Scientist: The target is a DinB superfamily protein from Bacillaceae.

Target sequence: MTKEEIRQAHLGYLNWIDSLSKLNEEKANTPYKTGKWSPNEIIMHLAEWDRFTLVQRIPSMREGEKLEAFPNFEAFNAKAATLAHEQTFKETLSYAKQQRQKIMEQLEAITEVEWDKVFYIGDHKETIRNYFTSFVEHDYHHRVQISTE

Starting minibinder sequence: MRELLERLLELVDVAALDPQIGFRLSREILEELRAAGVSEEAVRYVKEALDEFNDRGHEPPDSGESLTVEEAYEEAKRAIREALQ

Folding the sequences together gives this model.
């Protein structure tokens, strides 16, 4: 994806977050399917992955650098779900928007040349462009889980 | 051990290190299998195993019927090995 296409996808994500404000707190805390997350838990999951990306990943996305492994993702996701239960859905939406906006600010500040410089996940070559292209697929996976009706 | 097999198994390991890219890496694995002439039935079996593994990074487990993270990881690798036999 181009830098502009990625930017538009993230703007689309922010607009989607805004649209979820129409869900009342009861619906937002009801799993979309038995044994699955509620909308509140899904949004907090996205927000905490954004926070981790902002704090731990982006600073290490430098030419030749190797990213540290993601922490145990079952424990990470369980903690995100717990944090969602400790606040209202409106608070979760506000937090999620803030985390993604911070990511967008960081990506805007990164020059076009740096978007294609190679860093590593294990021995796998990765770029900022490819990494944030993957966000589009991850975001969409969860967007389809949340009914706005 | 085949060079293709080793490369595809490494992609599963990368997805375990950073699940944020797991859906993209799964698509790449399936594309490589198809390019190698693997049947659509075998590709579908690999896709189901990769989907289960990705779910562990992005969804809660189903009630008592879901694989653990480790089981899903090992199943994904086993499915790829079988597809390339």

All structures and binding changes here are computed predictions, not experimental observations.

What happens when the binder takes Arg24Glu in helix 2 and Val69Leu in helix 4?

Colleague: The variant ranks worse, so the starting design remains the running best. Binder Arg24 forms a salt bridge with target Glu126, whereas glutamate puts like charges together. Leucine at 69 keeps valine's packing against target Phe73 and Glu74, making the charge reversal the likelier cause.

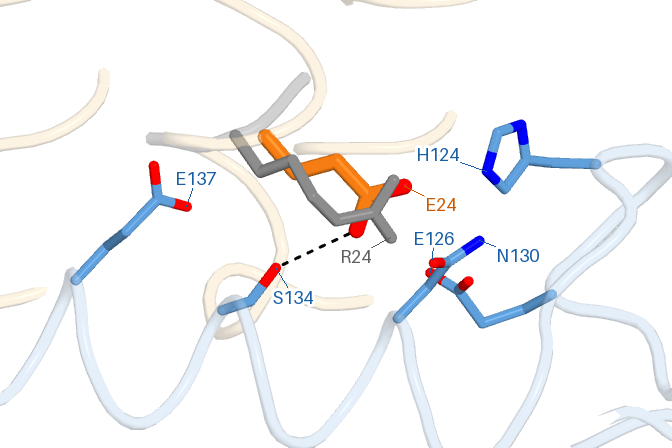
Arg24Glu near target Glu126, Asn130 and Ser134, with the old side chain gray, the new one orange and target residues blue. Here and below, any dashes link polar atoms that lie close in one sampled model; the description keeps to bonds found in a majority of the models.

Scientist: What about Asp18Asn, in the loop before helix 2, with Arg27Leu in that helix?

Colleague: The pair is predicted to diminish binding. Neutral asparagine trades a salt bridge with target Arg57 for a hydrogen bond and loses contact with target Tyr131. Leucine gives up a salt bridge with target Glu137, and binder Leu17 loses its backbone hydrogen bond to target Phe70. These effects cannot be separated here.

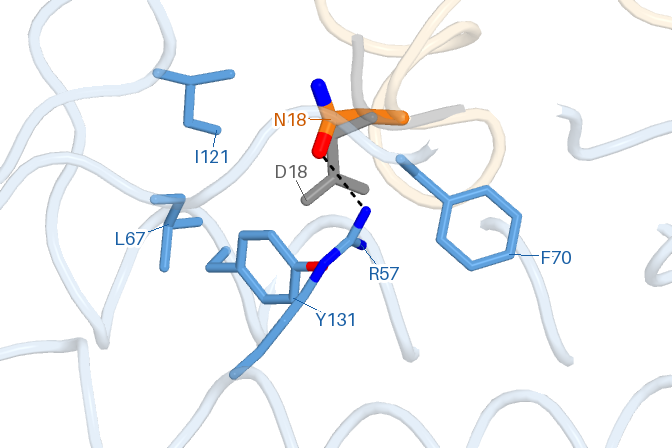
Asp18Asn with target Arg57, Ile121 and Tyr131.

Scientist: How do Gly57Val in helix 3 and Pro61Ala in the following loop fare?

Colleague: The modelled interaction gets stronger, and both enter the running best. Valine keeps glycine's backbone hydrogen bond to target Asn77 and adds a nonpolar side chain against target Phe73. Position 61 only grazes the target, at Gly35 before and Glu74 afterward. Covering the aromatic ring plausibly helps, though neither mutation is tested alone.

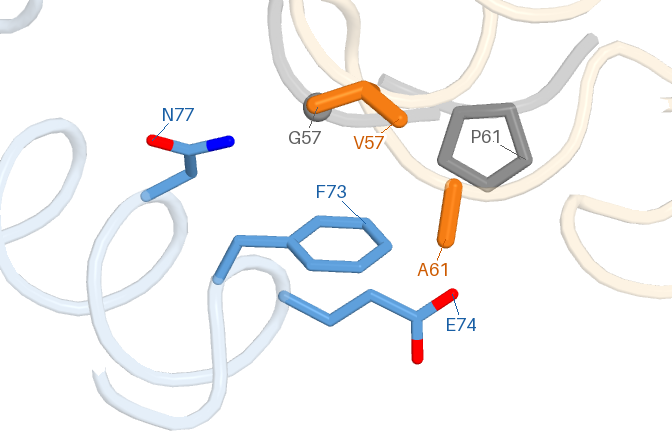
Gly57Val and Pro61Ala with target Phe73, Glu74 and Asn77.

Scientist: And Gln20Asn with Arg27Lys, both in helix 2?

Colleague: That combination is computed to be unfavorable. Asparagine still lies against target Trp49, Tyr131 and Phe135, but the shorter amide hydrogen-bonds to target Thr53 and Tyr131 instead of His138. Since lysine preserves the salt bridge with target Glu137, I suspect glutamine's reach matters.

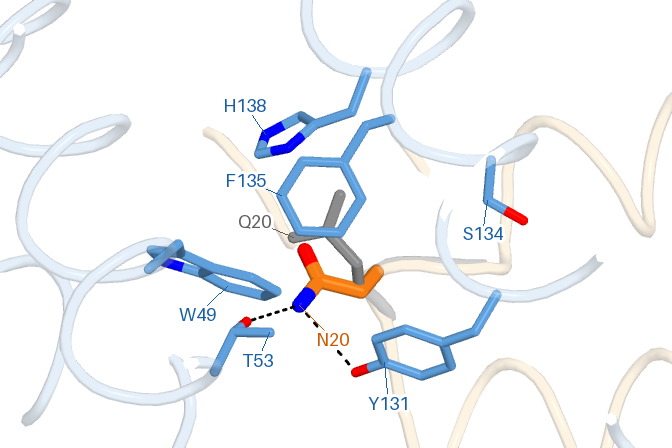
Gln20Asn among target Trp49, Thr53, Tyr131 and His138.

Scientist: What do Arg27Gly and, in helix 4, Glu70Trp do?

Colleague: They are predicted to boost binding and are carried forward. Glycine abandons the salt bridge with target Glu137, while binder Arg24 gains a backbone hydrogen bond with that residue. Binder Glu70 has no lasting contact, but tryptophan reaches target Phe73. The added aromatic packing may outweigh whatever the salt bridge contributes.

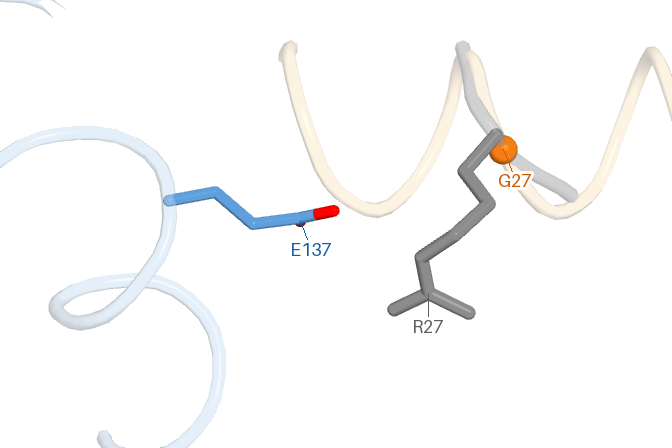
Arg27Gly with target Glu137.

Scientist: Suppose we combine Phe23Tyr in helix 2 with Glu59Ala in the loop after helix 3.

Colleague: The variant ranks about the same, and the running best stands. Tyrosine retains the ring's packing against target Glu137, His138 and His141 and adds a hydrogen bond to His141. Alanine removes a salt bridge with target Lys36. Either the effects cancel or both are small.

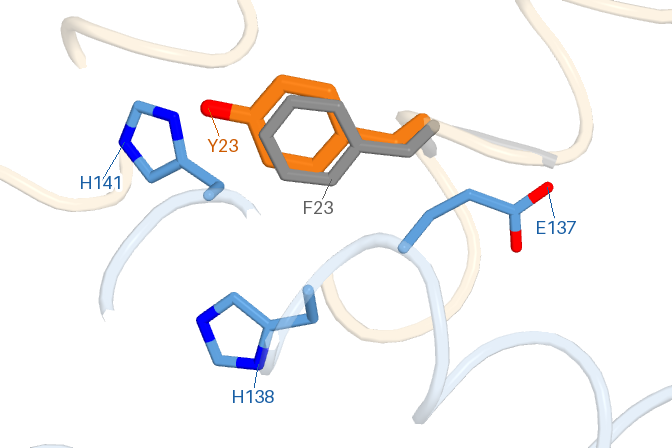
Phe23Tyr beside target Glu137, His138 and His141.

Scientist: What comes of Val14Arg in helix 1 with Gln20Phe?

Colleague: This is expected to be a far weaker binder. Arginine keeps valine's contact with target His124 but loses Ile121. Phenylalanine sits among the target's aromatic residues, yet cannot make glutamine's hydrogen bond to His138, and neighboring binder Ile21 comes away from target Tyr131 and Ser134. The bulky ring may unsettle helix 2, although arginine could share the blame.

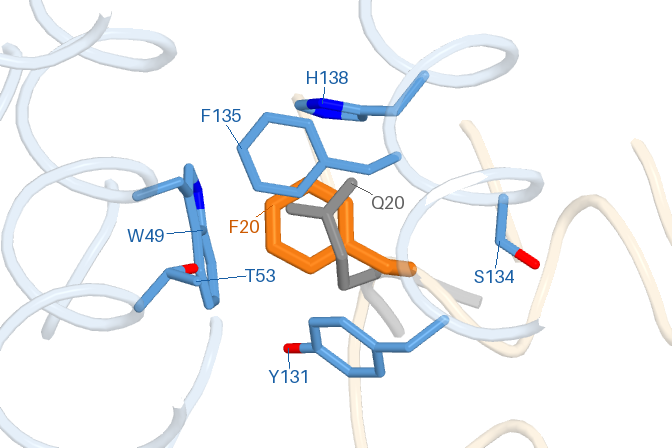
Gln20Phe among target Trp49, Tyr131, Phe135 and His138.

Scientist: How about Asp55Glu and His58Tyr in helix 3?

Colleague: They rank far worse. In the running best, Asp55 only brushes target His141, while His58 rests against target Trp49 and His138 and hydrogen-bonds to the latter. Tyrosine may be too large there, but the variant cannot be reliably placed on the target, so its contacts offer no explanation.

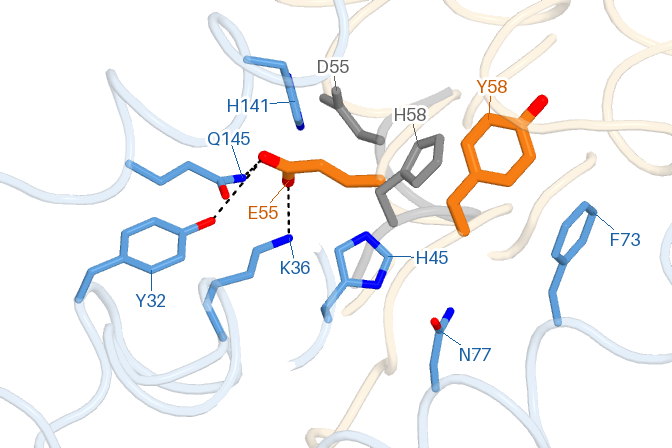
His58Tyr and Asp55Glu with target Lys36, His45, Phe73 and His141.

Scientist: And Ile21Phe with Leu25Asp in helix 2?

Colleague: These are computed to be strongly unfavorable, and again the binding arrangement is uncertain. Beforehand, binder Ile21 lies against target Tyr131 and Ser134, and Leu25 skims target His124. A ring might crowd the interface, and aspartate generally suits helices less well than leucine, but both ideas are conjecture.

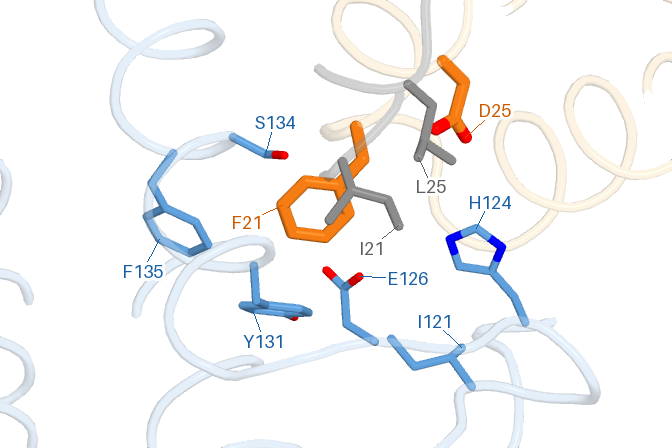
Ile21Phe and Leu25Asp with target His124, Tyr131 and Ser134.

Scientist: What is the outcome for Phe23Gln with the loop mutation Pro60Ala?

Colleague: The modelled interaction gets much weaker. Phenylalanine covers target Glu137, His138 and His141, a patch glutamine hardly reaches. Alanine keeps proline's contact with target Trp37 but exchanges Lys36 for Asn77. Losing the aromatic surface is a plausible cost, and removing proline may also loosen the loop.

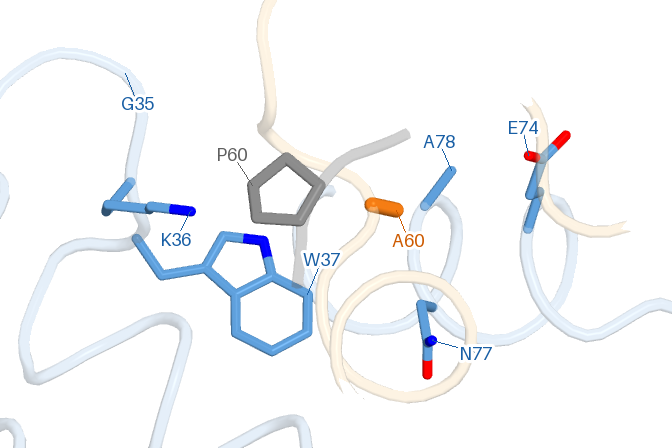
Pro60Ala near target Lys36, Trp37 and Asn77.

Scientist: What if that loop takes Glu59Phe and Pro60Phe?

Colleague: Binding is predicted to diminish sharply. The mutations remove the glutamate that pairs with target Lys36 and the proline that nestles against Lys36 and Trp37. Adjacent large rings may not fit, but no trustworthy arrangement of the complex emerges to support that.

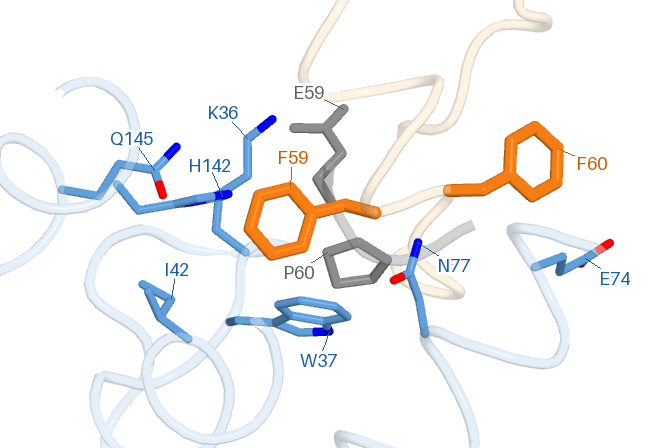
Glu59Phe and Pro60Phe with target Lys36, Trp37 and Asn77.

Scientist: How does Asp18Glu do alongside Pro19Asn, at the start of helix 2?

Colleague: The pair ranks far worse. Glutamate preserves aspartate's contacts, including the salt bridge with target Arg57. Asparagine stays against target Trp49 and gains a hydrogen bond to Asn77, but loses proline's packing with target Phe70. Binder Leu17 also loses its backbone bond to Phe70, suggesting that this whole stretch sits less well.

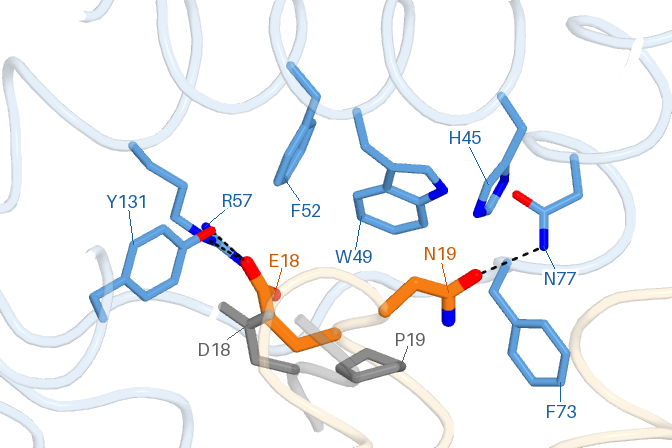
Asp18Glu and Pro19Asn with target Trp49, Arg57, Asn77 and Tyr131.

Scientist: What about Ala42Thr in helix 3 with Glu59Ser?

Colleague: This is computed to be favorable and becomes the running best. Neither residue at 42 makes a persistent target contact. Serine gives up the salt bridge with target Lys36, but binder Asp55 now takes that partner and settles against target His141. This rearrangement may explain the gain, though an indirect effect of threonine remains possible.

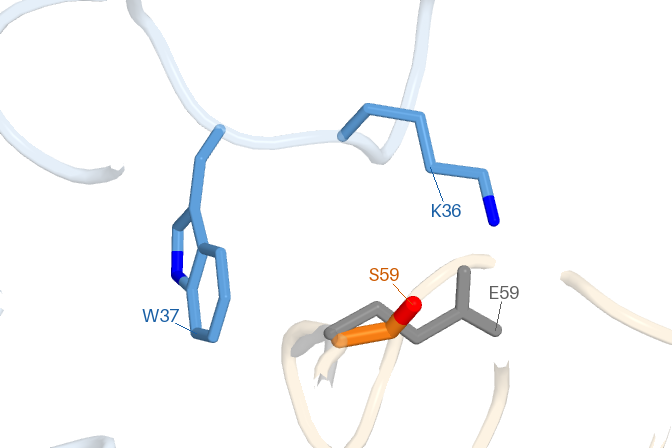
Glu59Ser beside target Lys36 and Trp37.

Scientist: And Asp18Glu paired with Val57Trp?

Colleague: That is expected to be a weaker binder. Both positions keep their partners, including target Arg57 for glutamate and Phe73 for tryptophan. However, binder Trp70 loses Phe73, perhaps displaced by the new ring. Binder Leu17's backbone bond to target Phe70 disappears in both Asp18Glu variants, hinting that the longer acid shifts the loop.

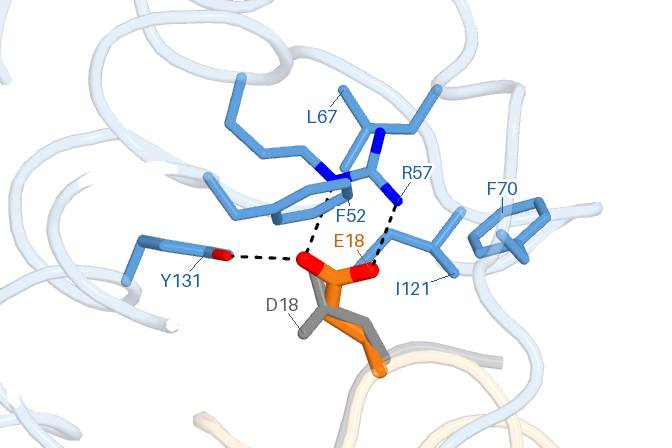
Asp18Glu with target Arg57, Phe70, Ile121 and Tyr131.

Scientist: What follows from Leu17Val, at the end of helix 1, and Ala61Ser?

Colleague: The modelled interaction gets weaker. Leucine packs against target Ile121 and bonds backbone to backbone with Phe70, whereas valine makes only glancing contact with either. Serine keeps alanine's contact with target Glu74, so the shorter, beta-branched valine seems the likelier cause.

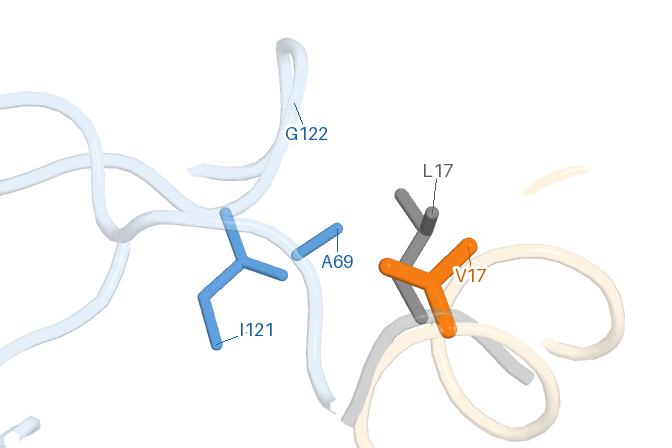
Leu17Val near target Ala69, Ile121 and Gly122.

Scientist: How do Ser59Gln and Trp70Phe compare with the running best?

Colleague: They rank much worse. Glutamine turns serine's light contact with target Lys36 into a hydrogen bond, but phenylalanine fails to maintain tryptophan's packing with target Phe73. The smaller ring may lack the reach, although glutamine could carry its own cost.

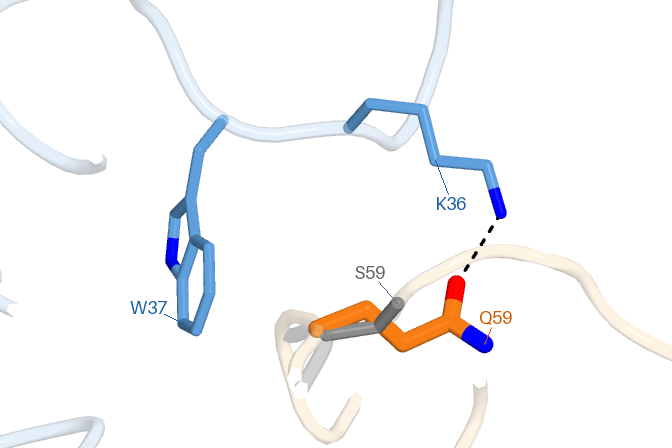
Ser59Gln beside target Lys36 and Trp37.

Scientist: Which design is best overall?

Colleague: The one carrying Arg27Gly, Ala42Thr, Gly57Val, Glu59Ser, Pro61Ala and Glu70Trp. It ranks far better than the start, and its interface is confidently predicted.

Final sequence: MRELLERLLELVDVAALDPQIGFRLSGEILEELRAAGVSEETVRYVKEALDEFNDRVHSPADSGESLTVWEAYEEAKRAIREALQ

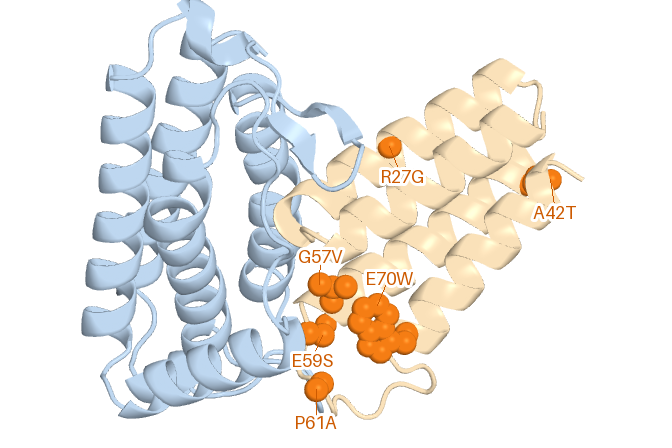
The whole final complex, with the target pale blue, the binder pale orange and side chains that differ from the start as orange spheres.

Scientist: So what does this target want from a binder?

Colleague: The mutations come in pairs, so individual preferences are inferences. The predictions favor keeping the binder's stretch from Leu17 to Arg24. Leu17 supplies the backbone bond to target Phe70, Asp18 a short acid for target Arg57, and Pro19 a compact ring against the target's aromatics. Gln20 offers an amide long enough to reach target His138, Ile21 an aliphatic surface for target Tyr131, Phe23 an aromatic face for target His138 and His141, and Arg24 a positive charge for target Glu126.

Elsewhere, they favor covering target Phe73 with a modest valine at binder position 57 and a large tryptophan at 70, while keeping binder His58 against target Trp49 and His138 and binder Pro60 against target Trp37. A small serine suits position 59, with binder Asp55 pairing with target Lys36, and the salt bridges from positions 27 and 59 appear dispensable.

The predictions argue against placing an acid beside target Glu126, neutralizing or lengthening binder Asp18, replacing the prolines at 19 and 60, or introducing larger rings at binder positions 20, 21 and 57 through 60.